# Mutations in a minibinder against a Zn-ribbon OB-fold protein

The target was a Zn-ribbon domain-containing OB-fold protein from Bacillales.

Target sequence: MEMRVLTCTSCGKKMIPTKYTCPACLSNELTESVIDGHGLVYSHTTVSIAPDPFSKDVPYQVILVELENGLRVTGRLLESTVKIGDSVELKELRDSVYWFNLLKVVL

Starting binder sequence: GREEAIRMLEEFLEKNPDNPVVAVATQAVLWLLQRGFSAKVKIEAEHRANGKEKRLVFEFEINPGEESLEEAVRKFMEQVEEAVRELEQ

Backbone model:
């Protein structure tokens, strides 16, 4: 899945398109582009506490993904395990959360 | 209430959009709040860059009978900010 991204023309800050004001310099001079939703896992968080309706989902992974343009975005990993440096691809944007799959090379 | 707590975390994320500690911690709690849960959340993160590894632990607990959700979010954000400062030493 492709991902829409913004770049501030005043300071070069890259961001996801949640706000159309640069969070670093407050400029409205933003350039929009589209990149592949491929990236590498930069960090991950294992959530170990689950409320009753979601007790089957723990432990689950909240990941930080470094995209090809250098932007880091948070998301959920559909798989239950992950290593830093794993390749992932964007599957969907749902409820303002990016959902990723592990990217595997076919044997 | 819950809508205000969600807005507080959304603002926290927006103010720190490329901070991996803030991003990882805030998304987990925001996910739970958006689903209406009262929960104790333990967040563990392994931050790896250039061969370095740092383990982080955060706790967030919702106790609807004893403290407001907004206050719980403030305390959580303070935990995260302290961890960010420690990583940047």
């Amino acid at each position: 899945m492709e991902m829409r991204v913004l770049t501030c023309t005043s300071c070069g800050k890259k961001m996801i398109p949640t706000k159309y004001t640069c969070p670093a310099c407050l400029s409205n001079e933003l350039t929009e582009s589209v990149i592949d939703g491929h990236g590498l896992v930069y960090s991950h968080t294992t959530v170990s506490i689950a409320p009753d309706p979601f007790s089957k989902d723990v432990p689950y992974q909240v990941i930080l993904v470094e995209l090809e343009n250098g932007l880091r975005v948070t998301g959920r990993l559909l798989e239950s395990t992950v290593k830093i440096g794993d390749s992932v691809e964007l599957k969907e944007l749902r409820d303002s959360v990016y959902w990723f799959n592990l990217l595997k090379v076919v044997l | 209430g819950r809508e205000e707590a969600i807005r507080m975390l959304e603002e926290f994320l927006e103010k720190n959009p490329d901070n991996p500690v803030v991003a990882v911690a805030t998304q987990a709690v925001l996910w739970l709040l958006q689903r209406g849960f009262s929960a104790k959340v333990k967040i563990e993160a392994e931050h790896r860059a250039n061969g370095k590894e740092k383990r982080l632990v955060f706790e967030f607990e919702i106790n609807p009978g004893e403290e407001s959700l907004e206050e719980a979010v403030r305390k959580f954000m303070e935990q995260v900010e302290e961890a960010v400062r420690e990583l940047e030493q």

All structures and binding effects were evaluated in silico, and none was measured.

## Variant 1: A23E

A23, in helix 2 of the binder, packed against target T74. With A23E, predicted binding was essentially unchanged, so the starting design remained the template, the best design so far and the basis for the next variant. The glutamate only grazed target L64 and T74, which suggested that its charge escaped burial.

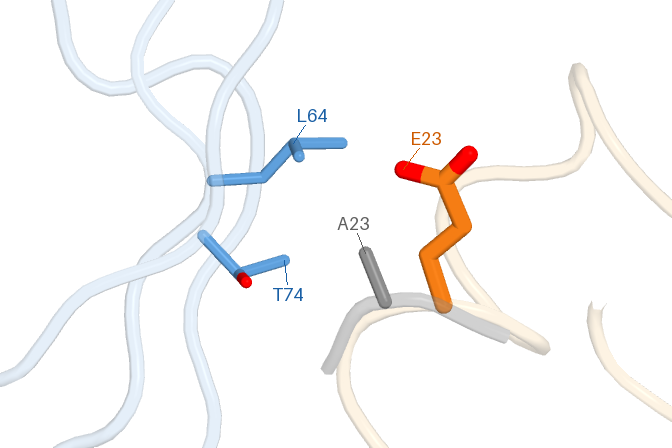
A23E, with the old side chain in gray, the new one in orange and target L64 and T74 in blue. These views use one predicted model apiece and draw its polar contacts as dashes; a bond that most other predictions lack is treated as absent in the text.

## Variant 2: V24W

V24W replaced a helix 2 valine that rested on target T45. The mutation was predicted to destabilize the complex greatly and was dropped. No reliable binding pose emerged, possibly because the indole was too large to fit between the helix and the target's sheet.

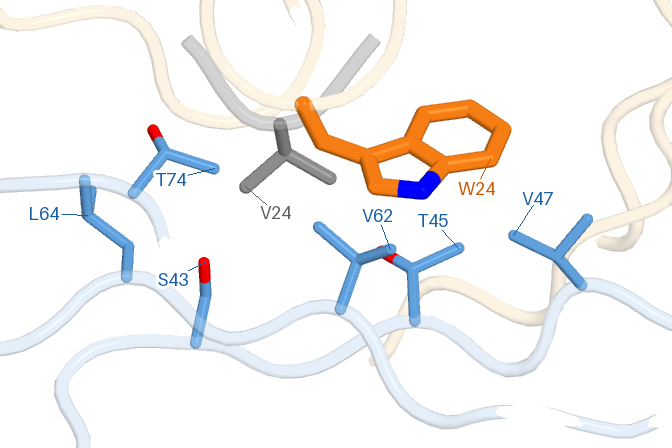
V24W with target S43, T45, V47, V62, L64 and T74.

## Variant 3: P20M/V24A/F37M

Binder P20 and V24, in helix 2, touched target L64 and T45 respectively, and loop residue F37 lay against target F54. The triple mutant ranked worse than the template. Its placement was uncertain, so the contacts offered no explanation and no single mutation could be blamed.

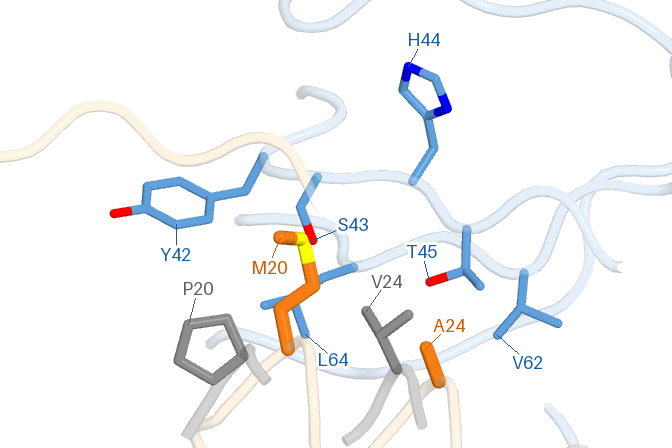
P20M/V24A laid onto the template's pose, with target Y42, S43, H44, T45, V62 and L64.

## Variant 4: F37A

F37A removed the aromatic ring that the binder's loop set against target F54. The variant ranked about level with the template and was not kept. Alanine merely brushed target P51, so the aromatic pairing apparently contributed little in this design.

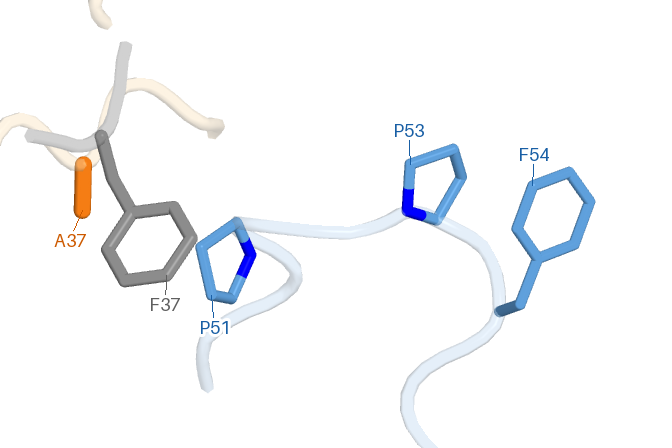
F37A with target P51, P53 and F54.

## Variant 5: R48L

R48, in binder strand 1, leaned on target I84. Changing it to leucine had little effect on predicted binding, and the template stood. Leucine still met I84, perhaps standing in for the arginine's aliphatic stem. The pose shifted: binder A23 reached target L64 and binder V24 reached target S43 and H44, while binder P20 and L32 left target L64 and P51.

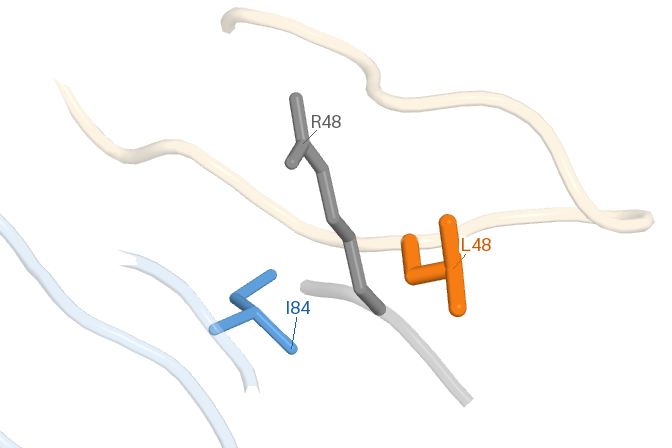
R48L beside target I84.

## Variant 6: I43Q

I43Q altered a strand 1 residue that had no persistent contact with the target. It was predicted to stabilize the complex, and this variant became the template.

The glutamine hydrogen-bonded to target T45 and packed against V47. In a shifted pose, binder V24 gained target L64 and binder W31 gained target V62 and G75, while binder P20 and L32 lost target L64 and P51. Glutamine probably suited this mixed surface by offering an amide to the threonine hydroxyl and methylenes to the valine, although the repacking of helix 2 may also have helped.

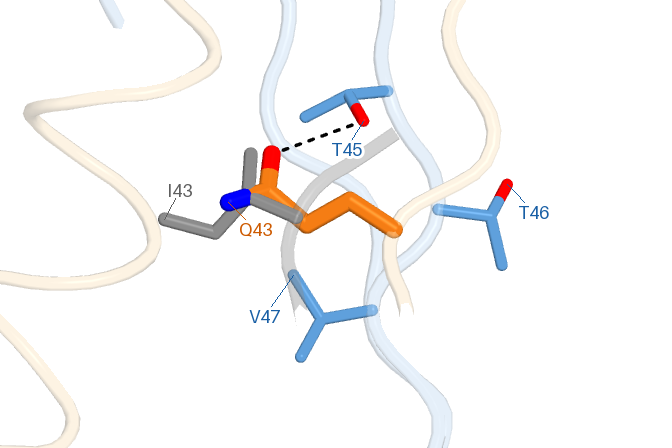
I43Q with target T45, T46 and V47.

## Variant 7: E46L

Binder E46, in strand 1, paired with the backbone of target H44 and packed against H44 and I84. E46L left the ranking about the same and was not adopted. Leucine lost I84 but kept the hydrogen bond and packing with H44, suggesting that the strand pairing did not need the charge.

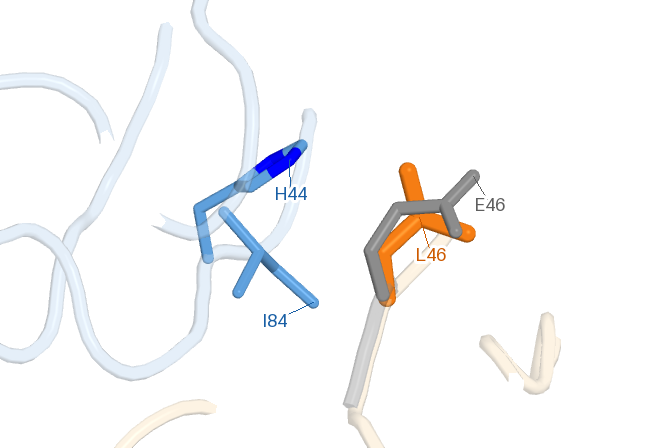
E46L with target H44 and I84.

## Variant 8: V24E/K42F/Q43R

Binder V24 sat against target T45, V62 and L64. In strand 1, the K42 backbone bonded to target S48, and Q43 engaged target T45 and V47. Predicted binding was far weaker after the three mutations, and no dependable pose was found. Burying a glutamate beside target V62 and L64 was a plausible cause, but its effect was not isolated.

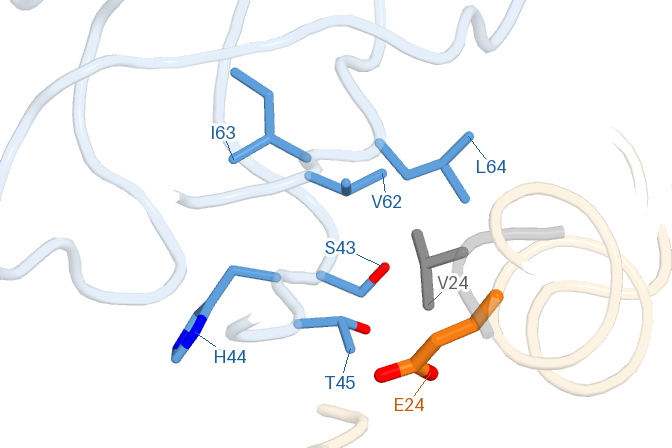
V24E with target S43, H44, T45, V62, I63 and L64.

## Variant 9: Q43S/E44Y/H47M

These mutations all fell in binder strand 1, where Q43 contacted target T45 and V47, the E44 backbone bonded to target T45 and T46, and H47 rested on target S43. The variant ranked worse and was set aside.

Tyrosine preserved the backbone bonds and added packing and a hydrogen bond with target T46. However, the serine and methionine made only glancing contacts, and binder A45 came off target T45. These losses seemed to outweigh whatever the tyrosine offered.

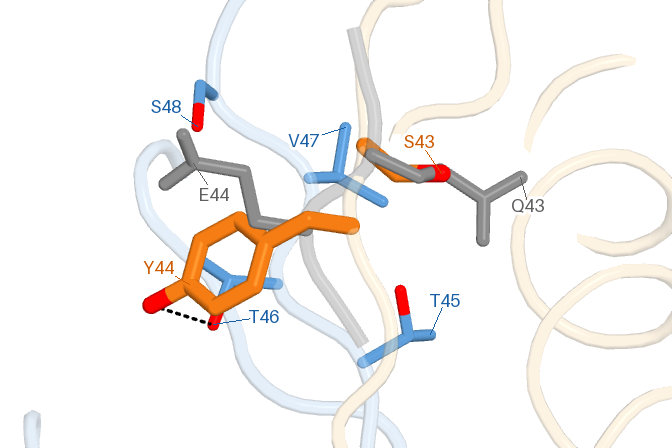
Q43S/E44Y with target T45, T46, V47 and S48.

## Variant 10: R35Y

R35, in binder helix 2, formed a salt bridge with target D57 but also lay near the positive charge of target R76. R35Y was predicted to be roughly neutral, leaving the template unchanged. Tyrosine settled on target F54, and binder L32 picked up target P51 and F54. New packing and relief from repulsion may have balanced the lost salt bridge.

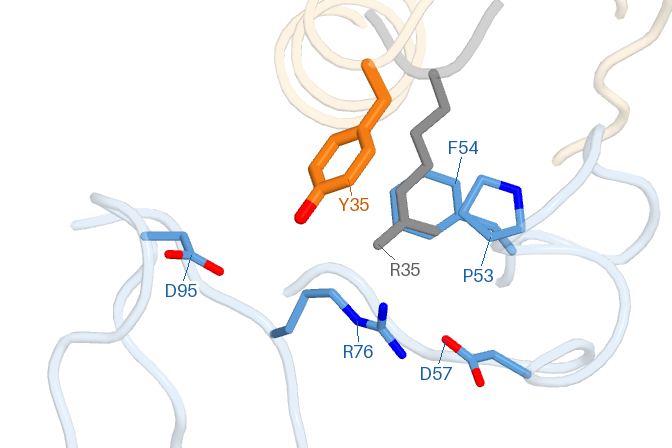
R35Y with target P53, F54, D57, R76 and D95.

## Variant 11: D18F

D18F replaced a binder loop aspartate that formed a salt bridge with target K13. The variant ranked far worse and could not be placed reliably on the target. Losing the charge pair was a likely reason, though phenylalanine might also have distorted the loop ahead of helix 2.

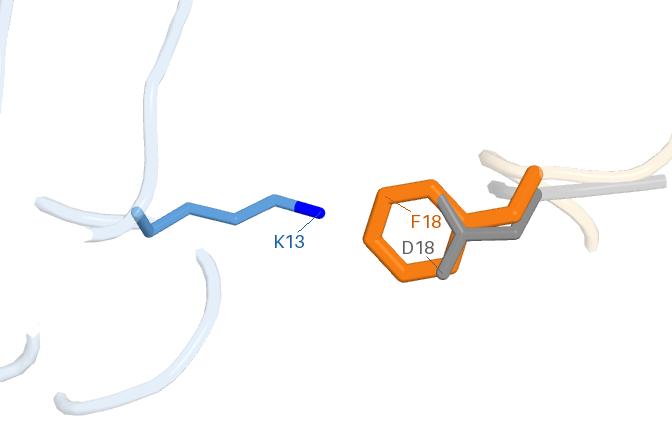
D18F laid onto the template's pose, with target K13.

## Variant 12: E46D

E46D shortened the strand 1 glutamate that touched target H44 and I84. Predicted binding hardly moved, and the template was retained. Aspartate kept the packing and backbone pairing and added a hydrogen bond to H44. Taken with E46L, this implied that the backbone mattered more here than the side chain.

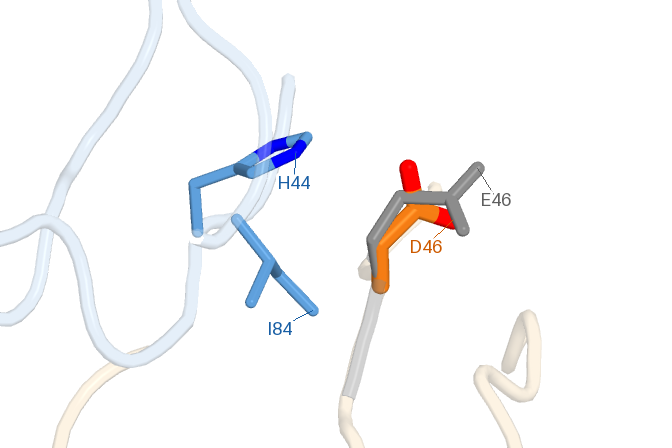
E46D with target H44 and I84.

## Variant 13: Q43K/E46H/R48I

Along binder strand 1, Q43 met target T45 and V47, E46 met target H44 and I84, and R48 also touched I84. Together the mutations were predicted to destabilize the complex severely, and no trustworthy pose remained. Positions 46 and 48 had tolerated other residues, which cast suspicion on the lysine without establishing it as the cause.

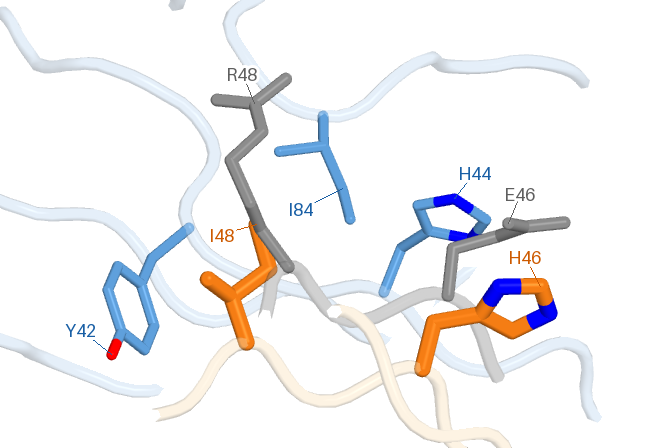
E46H/R48I with target Y42, H44 and I84.

## Variant 14: V24L/L32P/K42R

In binder helix 2, V24 packed against target T45, V62 and L64, and L32 against target Y60. The backbone of K42, in strand 1, bonded to target S48. Predicted binding was stronger with the three mutations, and all joined I43Q in the template.

L24 spread across target S43, H44, T45, V62 and I63, the proline touched target I49, and the arginine kept the backbone pairing with target S48. Binder Q43 lost its hydrogen bond to target T45, and binder E46 left target I84. Leucine may have filled the space over the sheet more completely, but proline could also have reshaped the helix, so the gain belonged to the set.

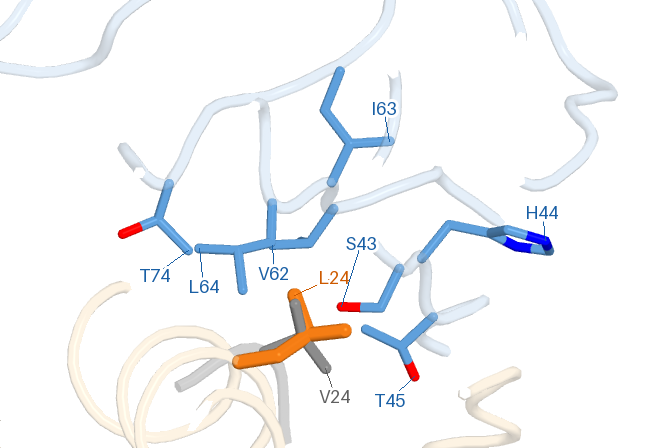
V24L with target S43, H44, T45, V62, I63, L64 and T74.

## Variant 15: V41M

V41, in binder strand 1, only skimmed target V47, S48 and I49. V41M ranked better and was carried into the template. Methionine packed against target V47, probably because its longer, flexible side chain could reach a hydrophobic surface that the short, branched valine could not cover.

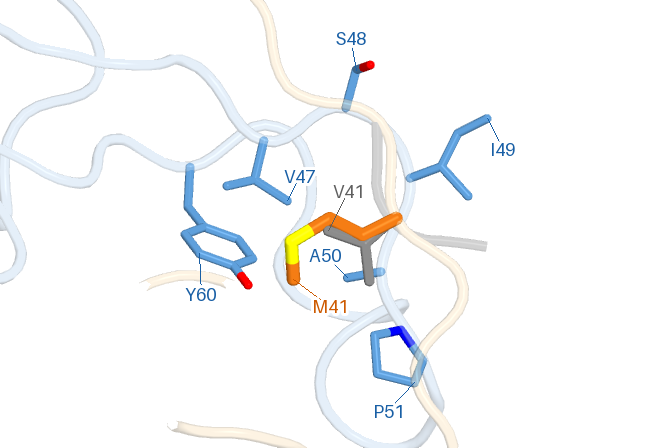
V41M with target V47, S48, I49, A50, P51 and Y60.

## Variant 16: S38V/K40L/H47I

In the binder loop, S38 lightly touched target P51, and K40 grazed target I49, A50 and P51. H47, in strand 1, lay on target S43. The combination was predicted to destabilize the complex and was discarded.

The leucine packed against target I49, but the valine found no lasting contact and the isoleucine scarcely reached target S43 and I84. Binder M41 moved from target V47 to P51, binder A39 also met P51, and binder Q43 regained its bond to target T45. The added contacts apparently did not compensate for looser packing at target V47 and S43.

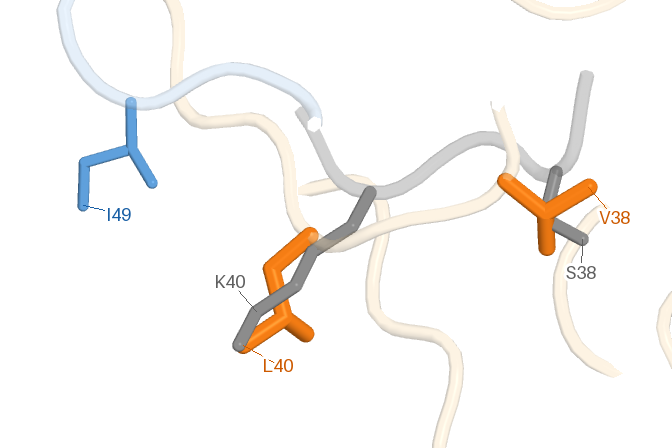
S38V/K40L with target I49.

## Variant 17: V21T/L24V/Q43L

In binder helix 2, V21 had no stable target contact, while L24 covered target S43, H44, T45, V62 and I63. Q43, in strand 1, by now only brushed target T45, T46 and V47. Predicted binding of the triple mutant was weaker than that of the template.

The threonine grazed target S43, the valine kept L24's partners and added target L64, and the new leucine packed against target V47. Binder A23 gained target L64, while binder E53 lost target I84. These contacts did not clearly explain the decline.

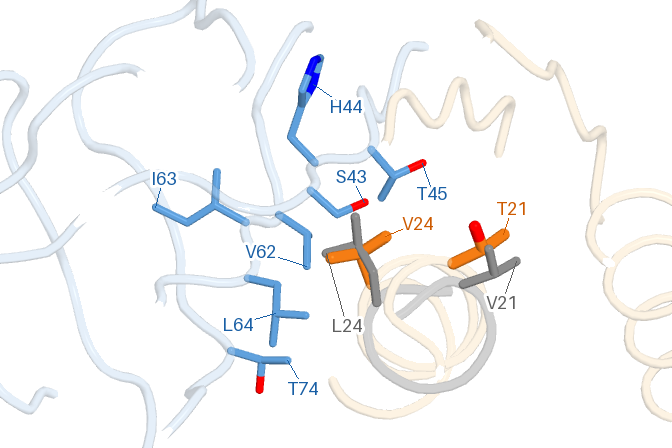
V21T/L24V with target S43, H44, T45, V62, I63, L64 and T74.

## Variant 18: L24Q

L24Q put a polar side chain of similar size in place of the leucine lying on target S43, H44, T45, V62 and I63. It ranked worse than the template. Glutamine hydrogen-bonded to target S43 and the backbones of H44 and L64, and still packed along S43 to T45, but no longer against V62 and I63. The new bonds probably failed to repay the lost hydrophobic packing and the cost of removing water from the amide.

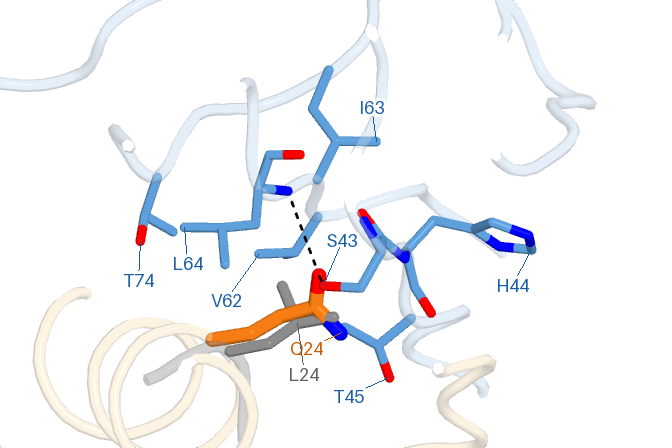
L24Q with target S43, H44, T45, V62, I63, L64 and T74.

## V24L/L32P/V41M/K42R/I43Q

The best design overall was variant 15, which carried these five mutations. It ranked far better than the starting binder, and its interface was predicted with confidence.

Final binder sequence: GREEAIRMLEEFLEKNPDNPVVALATQAVLWPLQRGFSAKMRQEAEHRANGKEKRLVFEFEINPGEESLEEAVRKFMEQVEEAVRELEQ

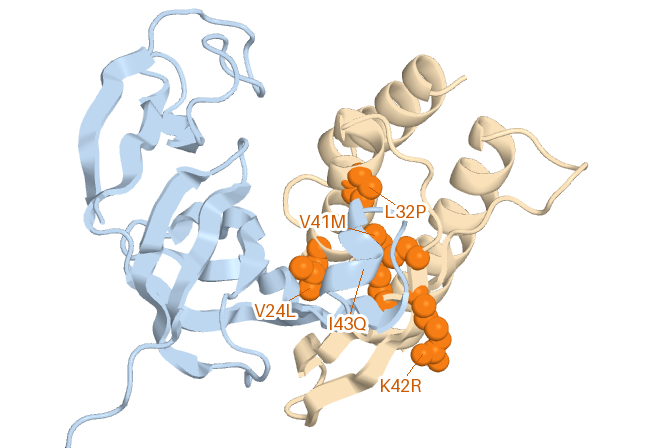
The final complex, with the target in pale blue, the binder in pale orange and side chains that differ from the start as orange spheres.

The predictions favored a binder that paired a strand with the target's sheet and packed a helix across its face. The backbones of binder R42, E44 and E46 bonded along target H44 to I49. From helix 2, L24 covered the patch around target T45 and V62, and W31 lay on target V62, T74, G75, R76 and V97. Binder P32 and F37 met the target's P51 to F54 segment.

The side chains favored on the binder were a medium-sized aliphatic residue at 24, methionine at 41 to reach target V47, and aspartate at 18, which paired with target K13 in an earlier template. Glutamine was preferred at 43, although its hydrogen bond did not persist. P32 and R42 arrived with L24, so their separate value remained unknown. Positions 23, 35, 37, 46 and 48 tolerated the single mutations tried, without benefit.

The predictions argued against a very bulky or polar residue at 24 and against phenylalanine at 18. On the less certain evidence of combined mutations, they also disfavored a positive charge at 43 and replacement of binder H47. Extra hydrogen bonds brought no predicted gain in binding when they came at the expense of packing on target V47, or on V62 and I63.